The target is a ferric siderophore reductase C-terminal domain-containing protein from Lysinibacillus.

Here is its sequence: MNLEPYGVEKQPSPQGIPLHDLLNKDTLLPIIKQYANHLDTSSLAIAGSLFIKRYAVLVAASNLDYYGLQKERVDWWSTARLDVMSFTLQIEENPTSLFEDCWKTRIFAGHLTPMINVITKECKISSKILWENIAVRLHATLRKNEKSFALNELNENFNGLTCSETNWLGIEQNPFQTFLQRKEKWSEVPVRKTCCRYYQVNKKEEIPYCGNCPLR

And here is the starting nanobody, numbered sequentially along its chain: EVQLVESGGGLVQPGGSLRLSCAASGFYFEDFGMSWVRQAPGKGLEWIGVIKQLGSTYYNPSLKSLVTISRDNSKNTLYLQMNSLRAEDTATYYCARSFMFSSKLGIEGLDIWGQGTTVTVSS

Computed backbone of the complex, before any changes:
């Protein structure tokens, strides 16, 4: 189980904040404010957007690779903790429980969707931007694995993420039907429909664009 | 595997200019602040400066007029432009990645280091 590329690290005694606690605004907002300070921005909208963009690697990309593509069943997710200072997930070294349920339901309806609702409300940022931040990381995960899995395995996962069924998302409309796009080949990277707000920070200085920026 | 690889070092005459590059791989480059550090022969580490994720730059005050740090997120590359080089600028130059939530300036906030590239300023 190699999840280190996604910022998911095995520890003998995982430390940090249990992931469920991040759904409480009183836990989450101080973390986003700390991230804003690290980013040199006073904008909670920018910090919230970029927090989700990074967090989607830890959560969406890692789960798609491990449970979606590799079809593994070992449950490292249920006891994972966020180490804020390193911005990594810490997981048990030798998890023994098996995952029995739909992994998408656990990480979307059970986690990312409620978190997006908190960030949208408290940071005053459109959920469309946050969902596309996640979509960008999901696409990158499928593209990164293009040569490691058969095309039908990649397509199966893509179709499961873009399907019209939304029970696993916990919202009425699947935003990935709009924001999780692909070109003819996985190696072709789509341009985003929304700006992650990376460019809008500190208009008085040159700011590097993100890799998928529609404003370039 | 997380890697930082510096390049562009070499021999340069006093008064010359040089641009160093640092190629990053194995992590999401745009998510991190990036620094340059140097070490002259027989001396300690000297922090040169940082460029944060959103483009803000901070420099060692003693080097501020001589250096410019930039980044290109589409190429996963960090740059150091040096001008008006002197013999005392002879050093091994390292790029390094900041801890994700670190607000500290200097070498204390750096978690991943490259192997360095050597710059020699000599007649």

All the structures and binding outcomes we look at are computed predictions, and none comes from an experiment.

## Mutant 1: Y28H

With Y28H, the nanobody is predicted to rank below the starting design as a binder. In CDR1, Tyr28 lies against the target's Val57 and Arg137. The histidine version cannot be placed reliably, so we have no new contacts to inspect, but a smaller, more polar ring may cover that patch poorly. The start remains our best so far, the incumbent.

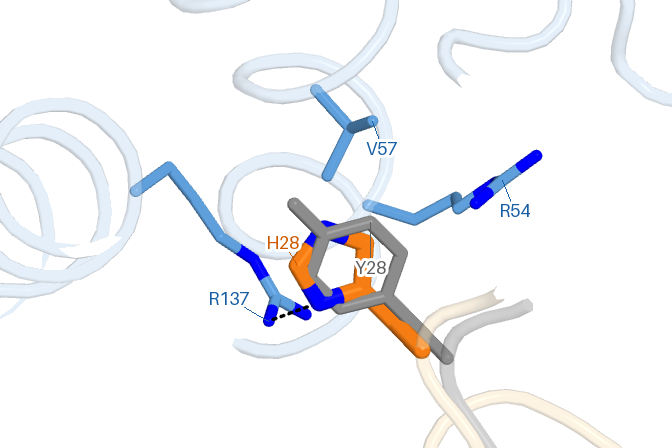
Here is Y28H, with the old side chain in gray, the new one in orange, and target residues Arg54, Val57 and Arg137 in blue. Each close-up shows one of several predicted models, with close polar atoms joined by dashes; a bond that most other predictions lack is treated as absent in the text.

## Mutant 2: F101L and S103T

Together, F101L and S103T are expected to leave the nanobody binding about as tightly. In CDR3, Phe101 nestles among the target's Ile31, Gln34, Tyr35, Val84, Met85 and Phe87, with a backbone hydrogen bond to Met85. Leucine keeps Tyr35, Val84 and Met85, adds His38 and loses that bond, apparently at little cost. Binder Ser103 only grazes His38, and threonine finds no lasting contact. We keep neither mutation.

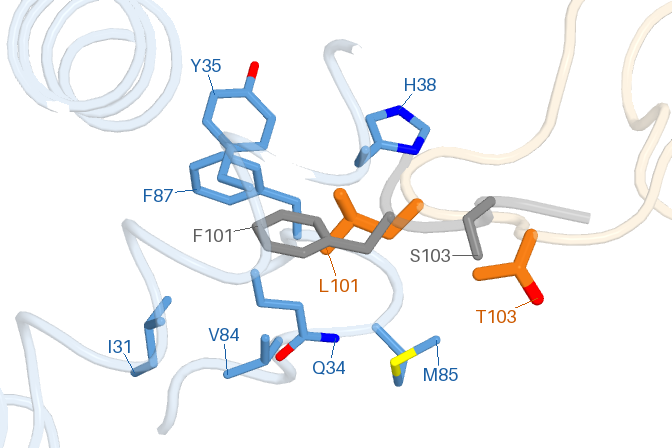
F101L and S103T appear with target residues Ile31, Gln34, Tyr35, His38, Val84, Met85 and Phe87.

## Mutant 3: M100P

Carrying M100P, the nanobody is modelled as a stronger binder than the incumbent. Met100, in CDR3, touches the target's Tyr35, Arg54 and Phe87, and its backbone hydrogen-bonds to His38. Proline rests on just Ser86 and Phe87, while the binder's Phe32 now meets Arg54. Proline restricts the backbone, so it may steady the loop in a useful shape. This mutant becomes the incumbent.

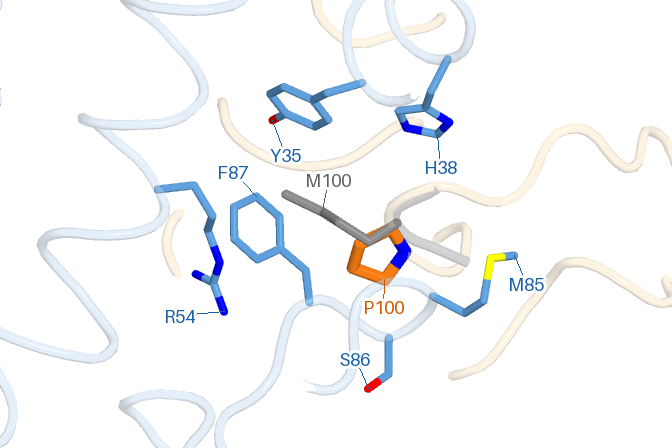
M100P is shown among target residues Tyr35, His38, Arg54, Met85, Ser86 and Phe87.

## Mutant 4: S102T

If we make S102T, predicted affinity stays about where it is. This CDR3 residue hydrogen-bonds to the target's His38 through its backbone, which threonine does too, so the extra methyl group seems to matter little. Serine stays.

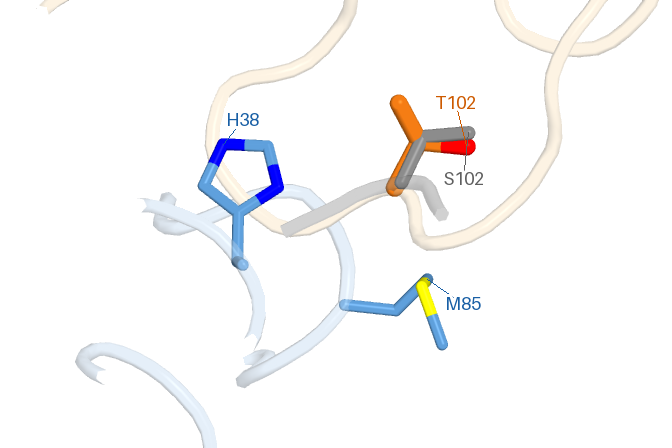
S102T is shown beside the target's His38 and Met85.

## Mutant 5: F101G

Now we change the binder by F101G, and the computed outcome is essentially no change. The ring's packing against six target residues disappears, so why no penalty? Glycine makes a backbone hydrogen bond with the target's Met85, while binder Tyr28 gains target Ala140 and binder Leu54 gains target Ile46. Those adjustments may compensate in this design. The incumbent keeps Phe101.

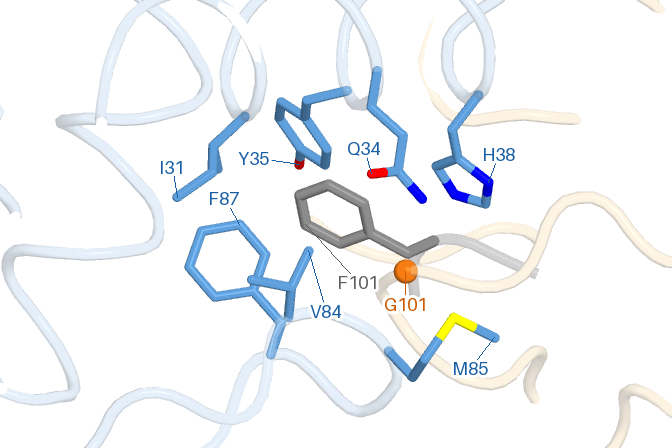
F101G appears with target residues Ile31, Gln34, Tyr35, His38, Val84, Met85 and Phe87.

## Mutant 6: S56E

With S56E, the predicted binding ranks below the incumbent's. Ser56, in CDR2, sits against the target's Asp40 and hydrogen-bonds to it. Glutamate instead forms a salt bridge with the target's Lys204. That looks like a poor trade, perhaps because it gives up a snug hydrogen bond and brings a negative charge near Asp40. We keep serine.

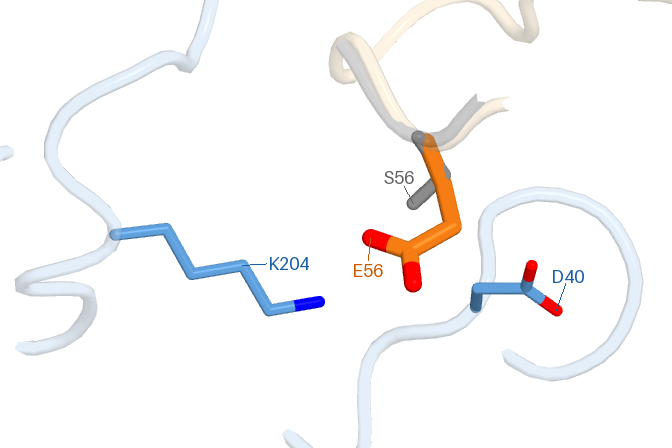
S56E is drawn with the target's Asp40 and Lys204.

## Mutant 7: K104S and I107L

We expect K104S and I107L together to leave the target bound about as tightly as before. Neither CDR3 position holds a lasting contact with the target, before or after, which fits the lack of response to removing a charge and reshaping a hydrophobic side chain. The incumbent stands.

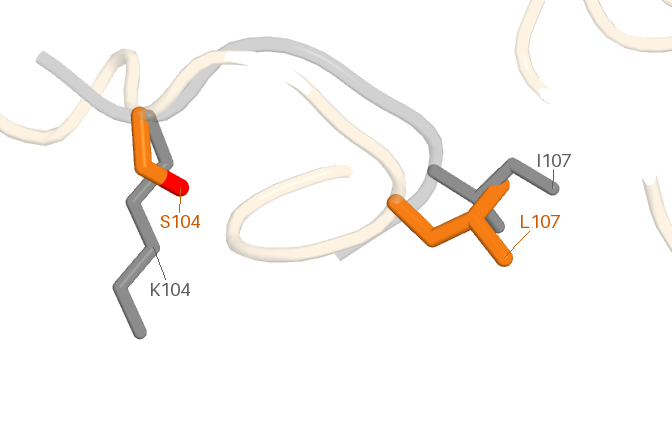
K104S and I107L are shown with no target residue near enough to draw.

## Mutant 8: F101Y

Carrying F101Y, the nanobody is predicted to be a far weaker binder. We add only a hydroxyl, yet the binder docks differently. Tyr101 leaves the target site around Ile31, Val84 and Phe87, lies against Leu50, Lys53, Arg54 and Tyr198, and hydrogen-bonds to Arg137. Plausibly, the original, largely hydrophobic site cannot accommodate a longer ring with a polar tip. We set this mutant aside.

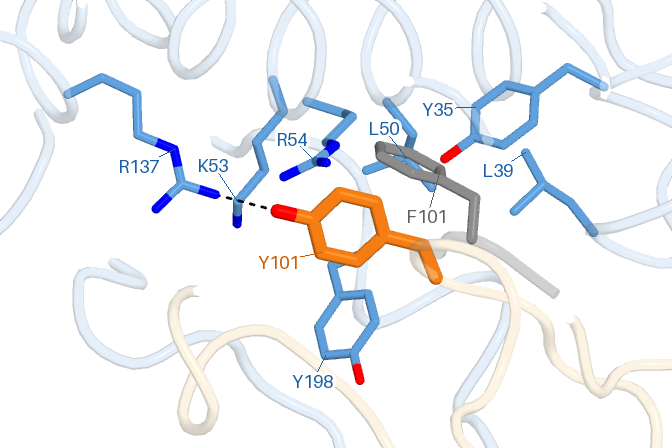
F101Y is shown with the old binder laid onto the new pose, among target residues Tyr35, Leu39, Leu50, Lys53, Arg54, Arg137 and Tyr198.

## Mutant 9: Q53G

If we make Q53G, predicted affinity drops sharply. Gln53, in CDR2, hydrogen-bonds to the target's His38, leans on Leu39 and bonds through its backbone to Tyr198. The glycine mutant gives no trustworthy bound structure, so we can only infer that losing the side chain, and perhaps loosening the loop, is costly. Gln53 stays.

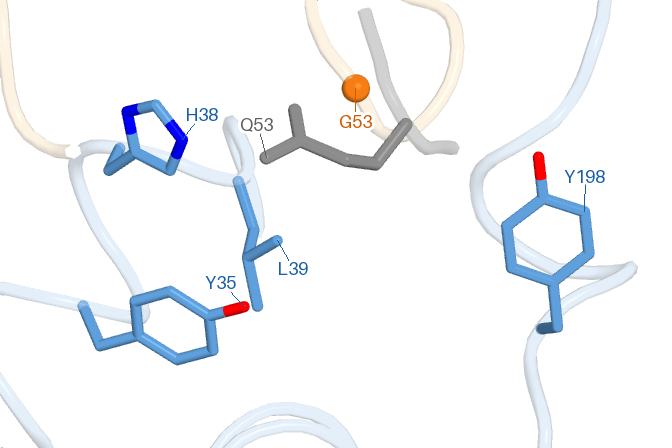
Q53G appears with the target's Tyr35, His38, Leu39 and Tyr198.

## Mutant 10: E30V

Here the mutation is E30V, and the computed outcome for binding is a decline. Glu30, in CDR1, forms salt bridges with the target's Lys53 and Arg137 and a hydrogen bond to the backbone of Gly211. Valine touches Tyr198 and Cys210 and makes a backbone hydrogen bond to Tyr198, but that apparently cannot replace a carboxylate between two positive charges. We keep glutamate.

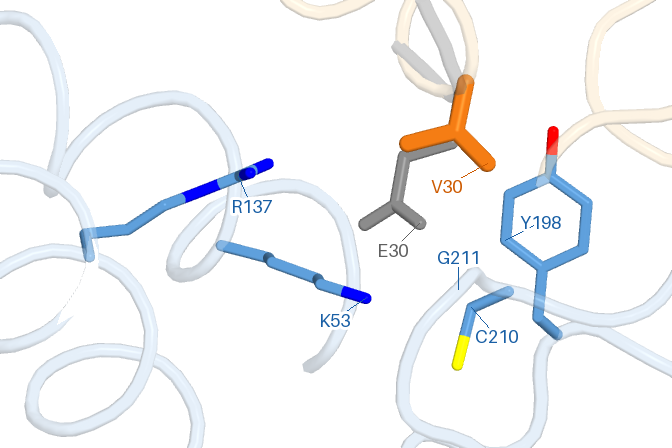
E30V is drawn with target residues Lys53, Arg137, Tyr198, Cys210 and Gly211.

## Mutant 11: Y28F

With Y28F, the nanobody is expected to rank alongside the incumbent as a binder. Phenylalanine preserves the CDR1 contacts with the target's Val57 and Arg137 and adds Ala140. This suggests that the ring does the work and the hydroxyl is dispensable. With no clear gain, Tyr28 stays.

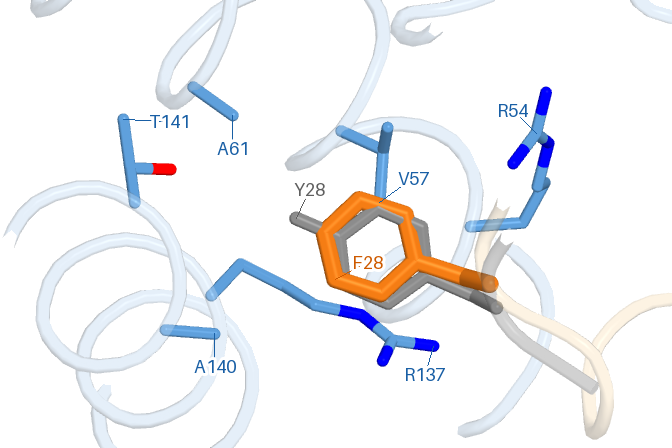
Y28F is shown among target residues Arg54, Val57, Ala61, Arg137, Ala140 and Thr141.

## Mutant 12: Q53L and P100W

In the prediction, Q53L and P100W leave the nanobody binding much less tightly. Leu53 retains the target's Leu39 and Tyr198 but loses the hydrogen bond to His38. Trp100 keeps proline's partners, adds the target's Tyr35 and Arg54, and makes a backbone hydrogen bond to His38.

But look at the rest of the binder. Although Asn73 gains a hydrogen bond to target Tyr198, Asp31 loses its salt bridge to target Arg54, and Phe101 loses target Ile31 and Phe87. The bulky tryptophan may displace its neighbours, though we cannot separate that from the loss of glutamine. Neither mutation goes forward.

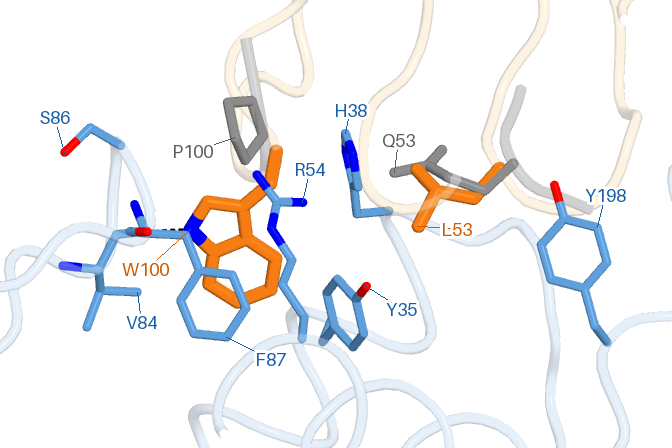
Q53L and P100W appear with target residues Tyr35, His38, Arg54, Val84, Ser86, Phe87 and Tyr198.

## Mutant 13: F99I

Carrying F99I, the nanobody is predicted to be a stronger binder than the incumbent. Phe99, in CDR3, only brushes the target's His38, whereas isoleucine settles against Met85. A compact, branched hydrophobic side chain seems to fit that methionine better. Our incumbent now carries both M100P and F99I.

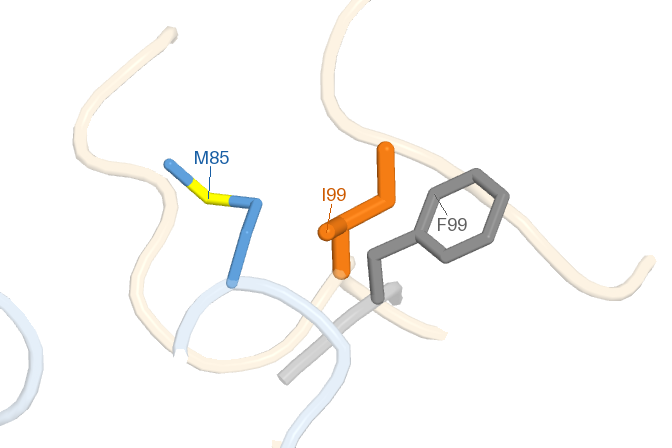
F99I is shown next to the target's Met85.

## Mutant 14: F101G alongside Ile99

If we make F101G in this incumbent, predicted affinity decreases. Phe101 now reaches the target's Phe51 as well as its six earlier partners, while glycine merely skims Gln34, His38, Val84 and Met85. Remember that this same mutation is neutral without F99I. Here the ring may be better seated, and glycine shows none of the earlier compensating contacts. We keep Phe101.

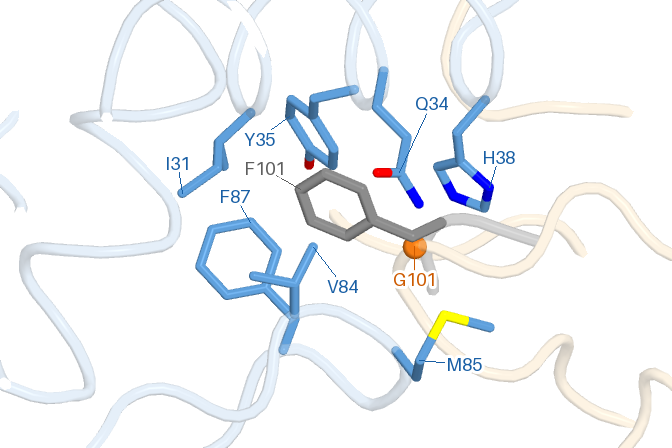
F101G is drawn among target residues Ile31, Gln34, Tyr35, His38, Val84, Met85 and Phe87.

## Mutant 15: S98V and K104S

We make two mutations in CDR3, S98V and K104S, and the computed outcome for binding is an improvement. Ser98 has no lasting target contact, Val98 only just reaches the target's His38, and position 104 has no steady partner either way. The contacts do not explain the gain. Valine might help shape the loop, but neither mutation is tried alone, so the credit belongs to the pair. Both join the incumbent.

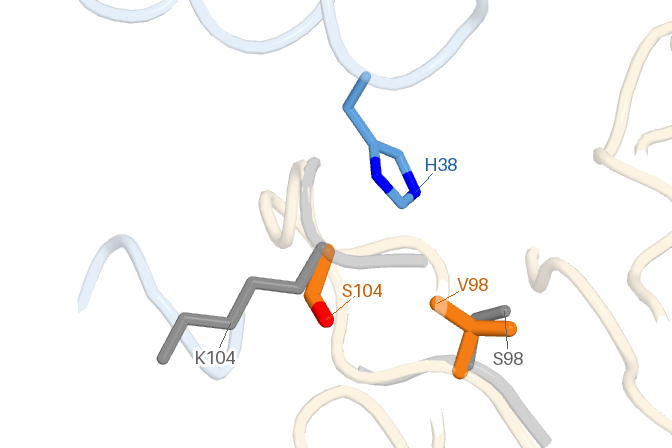
S98V and K104S appear with the target's His38.

## Mutant 16: Y28S

With Y28S, predicted binding ranks far below the incumbent's. Tyr28 covers the target's Val57, Arg137 and Ala140, while serine makes only glancing contact with Arg54 and Arg137. Together with the histidine and phenylalanine mutants, this suggests that the CDR1 position needs a large, mostly nonpolar ring. We keep tyrosine.

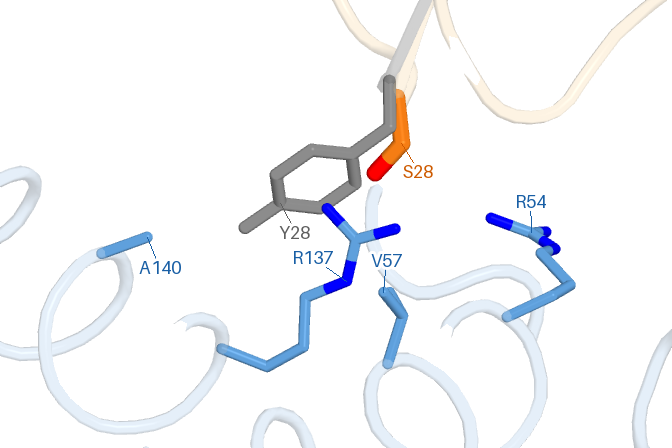
Y28S is shown with target residues Arg54, Val57, Arg137 and Ala140.

## What this target wants

The best design overall carries S98V, F99I, M100P and K104S, all in CDR3, and its predicted binding ranks far above that of the start.

Here is its sequence: EVQLVESGGGLVQPGGSLRLSCAASGFYFEDFGMSWVRQAPGKGLEWIGVIKQLGSTYYNPSLKSLVTISRDNSKNTLYLQMNSLRAEDTATYYCARVIPFSSSLGIEGLDIWGQGTTVTVSS

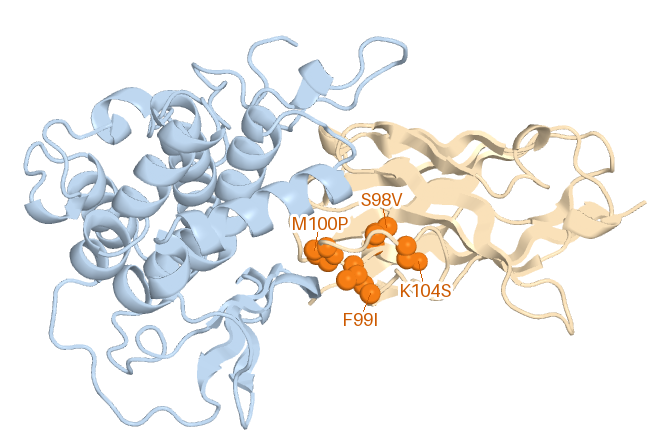
In the whole final complex, the target is pale blue, the binder is pale orange, and side chains that differ from the start are orange spheres.

So what do the predictions favor? In CDR1, they favor tyrosine or phenylalanine at 28, over the target's Val57 and Arg137, and acidic residues facing its Lys53, Arg54 and Arg137. The binder's Glu30 and Asp31 supply those charges, although only Glu30 is tested here.

In CDR2, they favor hydrogen bonding, with Gln53 addressing the target's His38 and a small, neutral Ser56 addressing Asp40. The binder's Lys52, Leu54 and Tyr58 add contacts nearby, but we never vary them.

In CDR3, they favor hydrophobic side chains of the right shape: Ile99 against the target's Met85, Pro100 against its Ser86 and Phe87, and Phe101 in the site lined by its Ile31, Tyr35, Phe51 and Val84. The binder's Val98 and Ser104 are favored as a pair.

They argue against serine or histidine at binder position 28, valine in place of the acid at 30, glycine at 53, glutamate at 56, tyrosine at 101, and Leu53 combined with Trp100. Glycine at 101 also becomes costly once Ile99 is present, so when you change a residue, check again what its neighbours can tolerate.